Biochemist: What surface does this nanobody cover on its target, an RHS repeat domain-containing protein from Ornithobacterium rhinotracheale?

Structural biologist: Mostly β-strands and nearby loops, where charged side chains lie among exposed aromatic rings. All structures and binding outcomes here are computed, not measured.

Biochemist: The target sequence is: MQEVFENGGVYEYQYNSKGLLIKKSMKISRHQEQTEEYKYDEEGRCVFKLTRFIDWVTDRKWSETEKYEFNEKGQKIKMISFFDTHQSKTRPDNDVFHDYTYDEKNGNLIRITQKNSQGETLKVENYTYDEDGNLIKENKRDGESEKEDIINYNYIYF

The starting nanobody is: EVQLVESGGGLVEAGGSLRLSCVASGLTFSDYSIAWFRQVPGQEREFVSHINKKYGVKYYADSVKGRFTISRDNAKNAMYLQMNELKPDDTAVYYCAASKDYFPGYLRPEDMDFWGQGTQVTVSS

Predicted starting complex, target first:
Amino acid sequence: MQEVFENGGVYEYQYNSKGLLIKKSMKISRHQEQTEEYKYDEEGRCVFKLTRFIDWVTDRKWSETEKYEFNEKGQKIKMISFFDTHQSKTRPDNDVFHDYTYDEKNGNLIRITQKNSQGETLKVENYTYDEDGNLIKENKRDGESEKEDIINYNYIYF
Amino acid sequence: EVQLVESGGGLVEAGGSLRLSCVASGLTFSDYSIAWFRQVPGQEREFVSHINKKYGVKYYADSVKGRFTISRDNAKNAMYLQMNELKPDDTAVYYCAASKDYFPGYLRPEDMDFWGQGTQVTVSS
């Protein structure tokens, strides 16, 4: 039976001297725990997140690291993610590099590109908006596929 | 009701290729971690590959890495497994599966909430 805690199972919050959250600890179940740790740049933007998970009964463990970069407008432009399941002597190379591109005129996110550590493109997502800023098209393409996944949105105004 | 329906299995000579498909109804694949497992009679189900729900990152078992490619078509609510350079050791029933939870890296059968009926892949030497 999965228990639900009033605050999502959180039993610890830690903050730095600027009042920013740097650690959050939570129970996922009676024998599963997760922690999240955060780091910030001088402007208070989150540049680092580390998630750790452990199941004390089955001894399943993993950790995941996310690192973020921002432009001068405060928009996220890059993210690197990788994980470790602690099943081998060395962490395998599973880094994913995410690049975020924005429309200079309106600030809408128009493209996400994901690459591995060898620079191979894993995925490209493109987003198209109407004049009112509504998303009207998503085009998603795997780097190894000739086919594109296209989703079109139609809006009806009354 | 959730249904996962696999297709594309069959008999192929070693070194050949097959493409498996899984079409879902009753859930939206983009909201789930979606995976392929395989099972040889008398053995436990073995993780093959998955696309996690967070960022859509793809993971592969070491035994298939470089030969198998997992993909997803969200418009068709479908998942695929392109299997190249097939070996007799790849002979198994292949299962499509989905989990509500996020797990980086490998998935275990115990992590899955929904399973397909399976499709047989037989690789002759």

Numbering runs sequentially along each chain, without an antibody scheme. The binder's Tyr55, in CDR2, hydrogen-bonds to target Glu66 and rests against it and Met79. Rate Y55H: is it predicted to help, hurt or be neutral?

Structural biologist: It hurts badly, and no reliable pose emerges. The smaller, more polar histidine probably cannot cover the same surface. The starting design remains our baseline, the best so far.

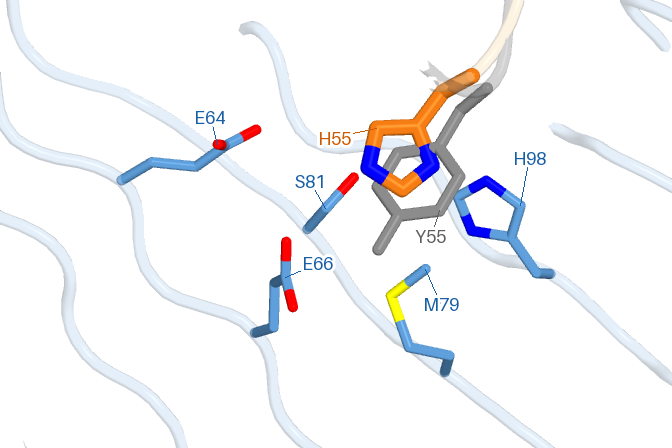
Y55H overlaid on the earlier pose near Glu64, Glu66 and Met79, with the old side chain gray, the new one orange and target residues blue. Each close-up shows one of several predicted models, with close polar atoms joined by dashes; a bond that most other predictions lack is treated as absent in the text.

Biochemist: In CDR3, Pro104 lies against target Trp62 and Phe83, while Arg108 touches target Arg60 despite their like charges. So if I introduce P104F/R108Y, does predicted binding go down?

Structural biologist: Yes, it drops, and the binder's placement becomes uncertain. Proline may hold the loop in a useful shape, but either mutation could be responsible.

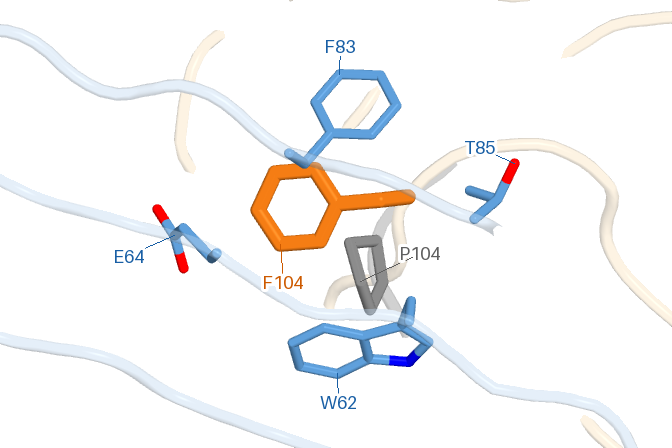
P104F beside target Trp62, Phe83 and Thr85.

Biochemist: Take Tyr55, against target Glu66 and Met79, together with Arg108, against Arg60. Weaker or stronger in the model: the binder with Y55H/R108M?

Structural biologist: Weaker, with no dependable pose. The loss is smaller than with Y55H alone, so removing Arg108's charge may partly compensate.

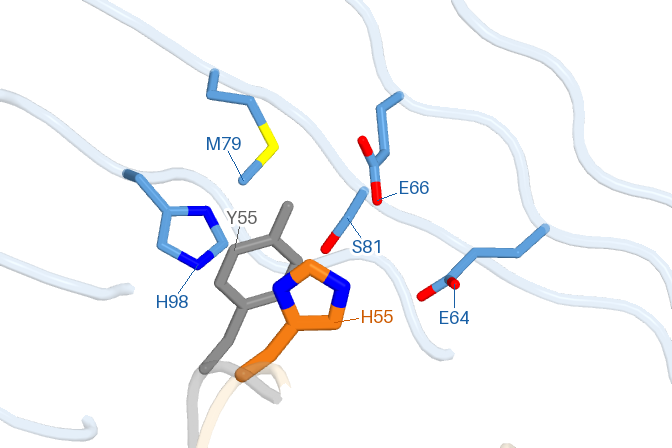
Y55H overlaid on the earlier pose near target Glu66 and Met79.

Biochemist: Now just Arg108, next to target Arg60. How do the predictions rate R108L?

Structural biologist: It helps, and becomes the baseline. Leucine still contacts Arg60, presumably favored because it does so without charge repulsion. The pose also shifts: binder Tyr55 moves its packing from Glu66 toward Ser81, and binder Arg72 replaces Lys58 in a salt bridge with target Asp142.

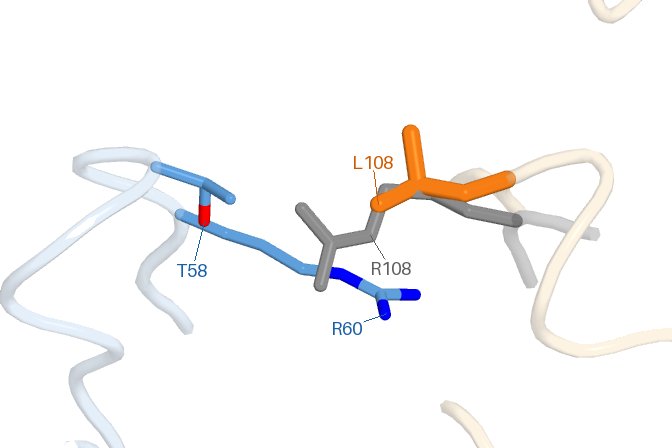
R108L beside target Thr58 and Arg60.

Biochemist: Asp31 in CDR1 has no consistent partner, and Tyr55 now lies on target Ser81, Val96 and His98. If I introduce D31Y/Y55D, does computed binding go down?

Structural biologist: Yes, sharply, and no convincing pose remains. Aspartate gives up the ring and puts negative charge near target Glu64 and Glu66. That is a plausible cause, though D31Y may contribute.

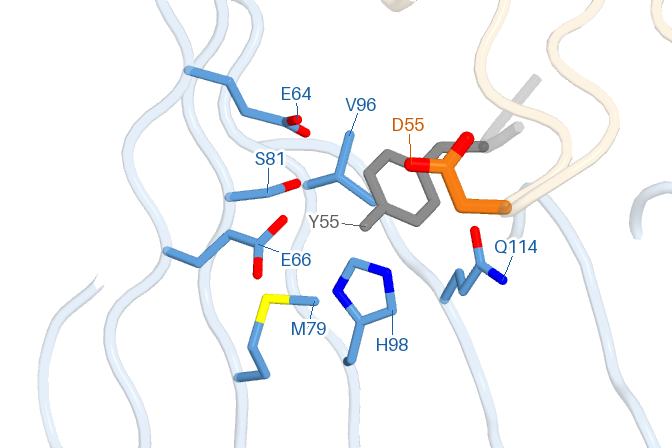
Y55D among target Glu64, Glu66, Ser81, Val96 and His98.

Biochemist: Tyr106 in CDR3 contacts target Arg60 and Gln87, with a backbone hydrogen bond to Arg60. Leu108 touches Arg60 too. Is Y106F/L108G predicted weaker or stronger?

Structural biologist: Much weaker, with no trustworthy pose. Phenylalanine could in principle keep a backbone bond, so I suspect glycine, which removes packing and loosens the loop. The pair leaves that unresolved.

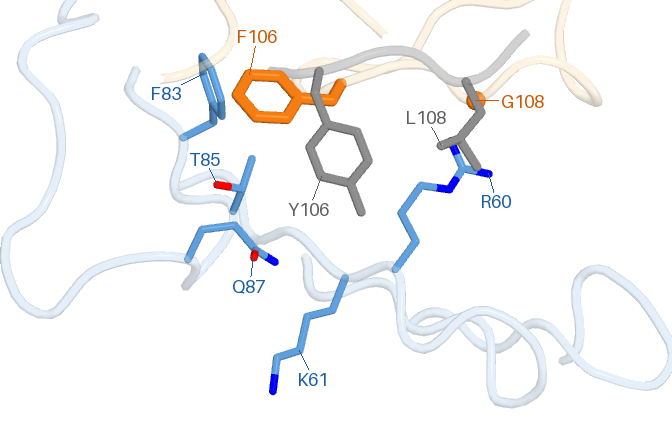
Y106F/L108G near target Arg60, Thr85 and Gln87.

Biochemist: Tyr59 in CDR2 sits against target Phe83, and Tyr102 in CDR3 touches and hydrogen-bonds to target Glu64. Rate Y59N/Y102F: helps, hurts or neutral?

Structural biologist: It hurts predicted binding. Asn59 finds no lasting contact, and Phe102 lies against Phe83 instead of Glu64. Losing Tyr102's hydroxyl, the nonpolar contact at 59, or both could explain it.

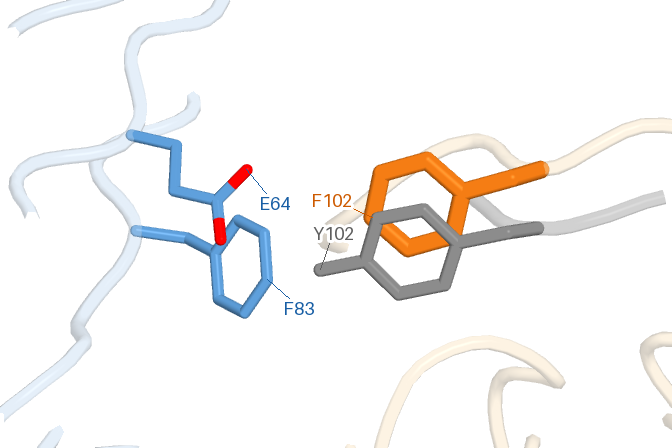
Y102F with target Glu64 and Phe83.

Biochemist: Back to Tyr55, on target Ser81, Val96 and His98, and Tyr59, on Phe83. If I introduce Y55W/Y59I, does modelled binding go down?

Structural biologist: No, it goes up, and both mutations enter the baseline. Trp55 hydrogen-bonds to target Glu64 and spreads across Glu64, Glu66, Met79, Ser81 and His98. Ile59 keeps the Phe83 contact, and binder Phe103 gains one with Arg60. The broad indole, with its NH donor, seems suited to this partly acidic patch, but I cannot separate its effect from isoleucine's.

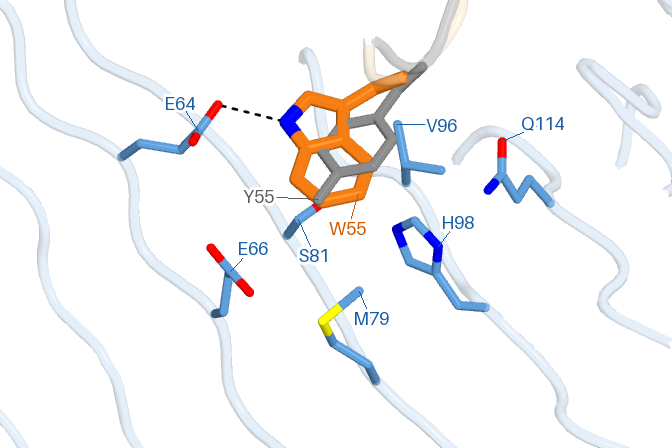
Y55W with target Glu64, Glu66, Met79, Ser81 and His98.

Biochemist: In CDR3, Phe103 meets target Phe53 and Arg60. Tyr106 rests on Thr85 and Gln87, its backbone bonded to Arg60. Weaker or stronger by prediction: F103M/Y106E?

Structural biologist: Weaker. Met103 contacts target Trp62 instead, and Glu106 has no stable partner, even with Arg60 in the area. The two rings probably provide packing that these flexible chains cannot replace.

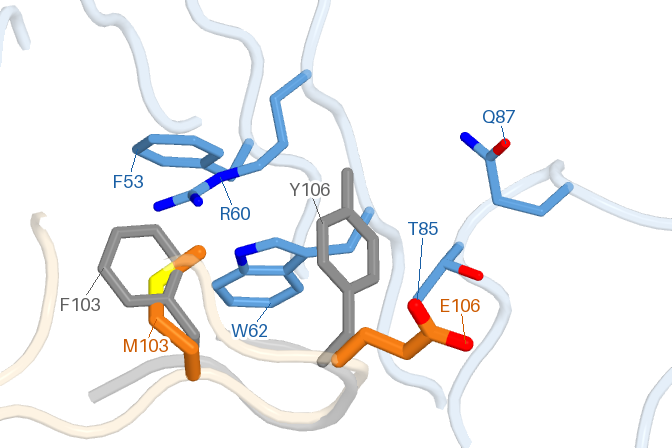
F103M/Y106E among target Phe53, Arg60, Trp62, Thr85 and Gln87.

Biochemist: Leu108 touches target Arg60, and the binder's Asp111 forms a salt bridge with it. How does L108M/D111P rate in the model?

Structural biologist: It hurts greatly, leaving the pose unresolved. Proline removes the countercharge to Arg60 and may distort CDR3. Methionine's share is unknown.

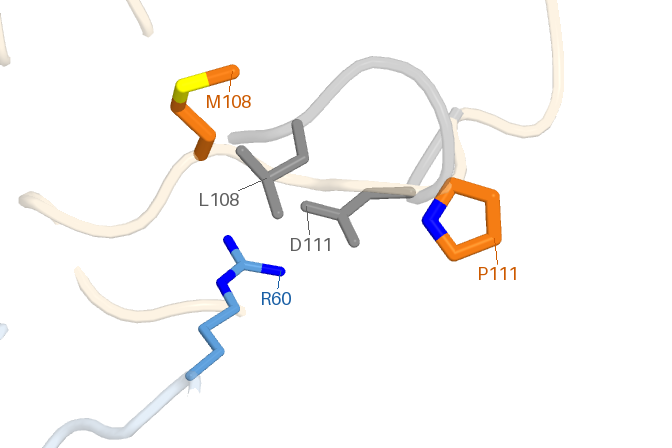
L108M/D111P overlaid on the earlier pose beside target Arg60.

Biochemist: Tyr102 hydrogen-bonds to target Glu64, and Asp111 pairs with Arg60. If I introduce Y102H/D111S, does predicted binding go down?

Structural biologist: Yes, steeply, with no credible pose. Histidine is shorter than tyrosine and serine is uncharged, so both interactions may be lost. Both designs that replace Asp111 fare very poorly, although neither changes it alone.

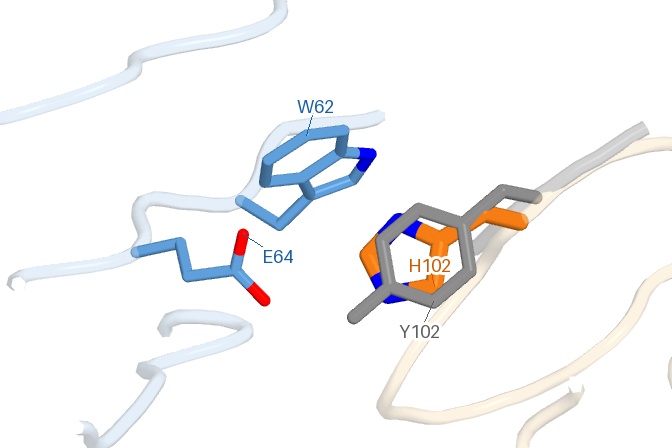
Y102H overlaid on the earlier pose near target Trp62 and Glu64.

Biochemist: Trp55 spans the target patch from Glu64 to His98, hydrogen-bonding to Glu64. Is the binder with W55H expected to be weaker or stronger?

Structural biologist: Weaker. His55 hydrogen-bonds to Glu64 and Ser81, but its packing shrinks to Val96. As with Y55H, this suggests that a large ring's coverage matters more here than hydrogen bonding.

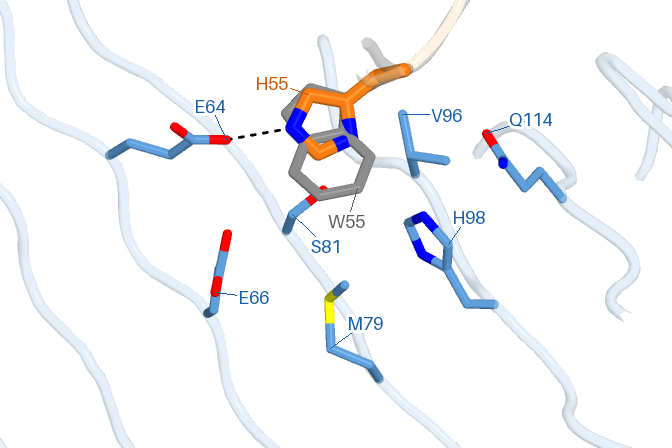
W55H among target Glu64, Ser81, Val96 and His98.

Biochemist: Leu108 still lies against target Arg60. Rate the reversal, L108R.

Structural biologist: It hurts predicted binding. Arginine touches Arg60 but brings like charges together again. Binder Trp55 loses its hydrogen bond to Glu64, and Tyr106 loses its backbone bond to Arg60 and its Thr85 contact. Leucine is thus favored over arginine in two backgrounds, which supports repulsion as the reason.

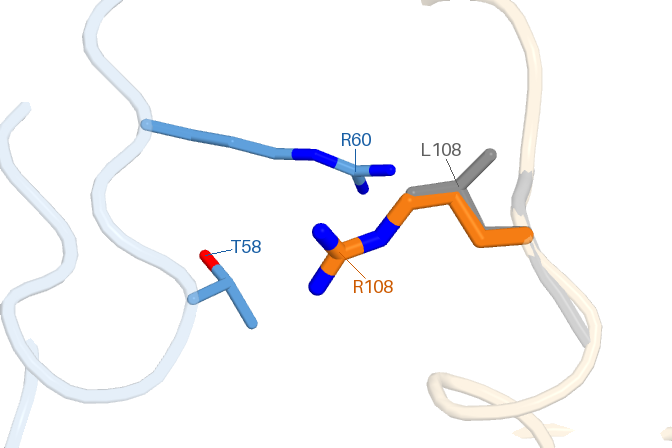
L108R near target Thr58 and Arg60, with the old binder overlaid on the new pose.

Biochemist: Gly105 in CDR3 only grazes target Phe83 and Thr85. If I introduce G105R, does computed binding go down?

Structural biologist: Yes, it falls a long way, and the binder has no clear placement. Glycine's slight contacts do not explain that. Arginine may be too bulky, repel target Arg60, or disturb a turn that needs glycine.

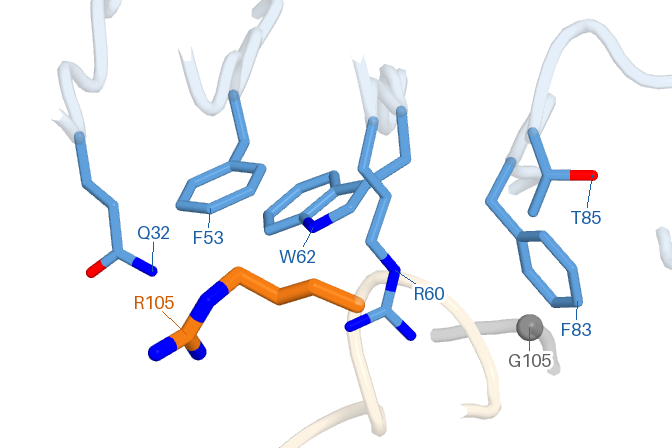
G105R overlaid on the earlier pose near target Arg60, Trp62, Phe83 and Thr85.

Biochemist: In CDR2, Asn52 brushes target Phe83, and Gly56 just reaches target Leu122. Weaker or stronger in the model: N52T/G56L?

Structural biologist: Stronger, and it becomes the baseline. Thr52 settles against Phe83, and Leu56 against Lys123. Added nonpolar contact probably helps, though the credit cannot be divided. Binder Trp55 gains target Phe82 but loses Met79 and its hydrogen bond to Glu64. Binder Lys58 switches its salt bridge from Glu144 to Glu120, while Lys54 comes close to the target's like-charged Lys49.

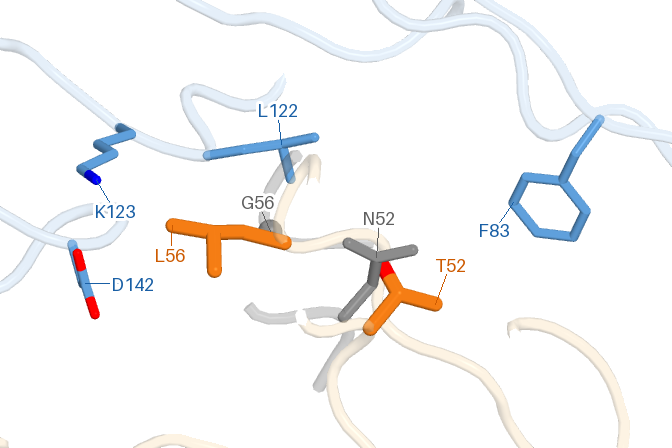
N52T/G56L with target Phe83, Leu122 and Lys123.

Biochemist: Which design is best overall?

Structural biologist: That one, carrying N52T/Y55W/G56L/Y59I/R108L. Its predicted binding is far better than the starting design's, though confidence in the interface is only moderate. Its sequence is: EVQLVESGGGLVEAGGSLRLSCVASGLTFSDYSIAWFRQVPGQEREFVSHITKKWLVKIYADSVKGRFTISRDNAKNAMYLQMNELKPDDTAVYYCAASKDYFPGYLLPEDMDFWGQGTQVTVSS

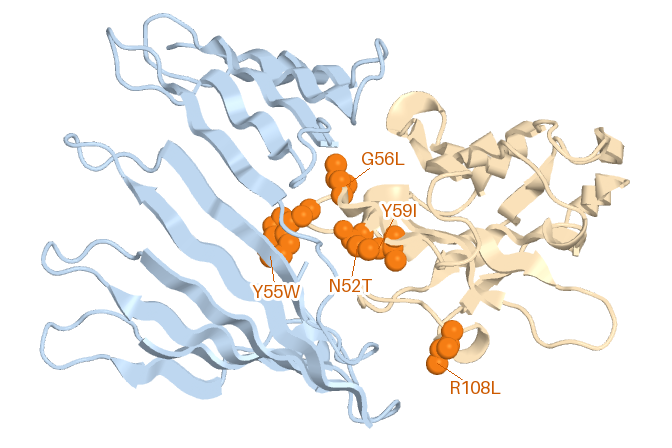
The final complex, with the target pale blue, the binder pale orange and side chains that differ from the start as orange spheres.

Biochemist: So what does this target want from a binder?

Structural biologist: In CDR2, the predictions favor a large aromatic at 55, covering target Glu64, Glu66, Ser81 and His98. They favor Thr52 against Phe83 and Leu56 against Lys123 as a pair. The binder's Lys54, Lys58 and Arg72 meet acidic target residues, though none is varied.

In CDR3, they favor keeping Tyr102 to hydrogen-bond with Glu64, Phe103 and Pro104 against Trp62, Tyr106 near Gln87, and Asp111 opposite Arg60. That evidence comes from paired mutations, so it is less certain. Single mutations support glycine at 105 and uncharged leucine at 108. Neither Leu108 nor Ile59 is a steady contact in the final pose, so their roles may be indirect.

The predictions argue against small polar or acidic side chains at 55, arginine at 105 or 108, and stripping away the rings and the negative charge that surround the target's Arg60.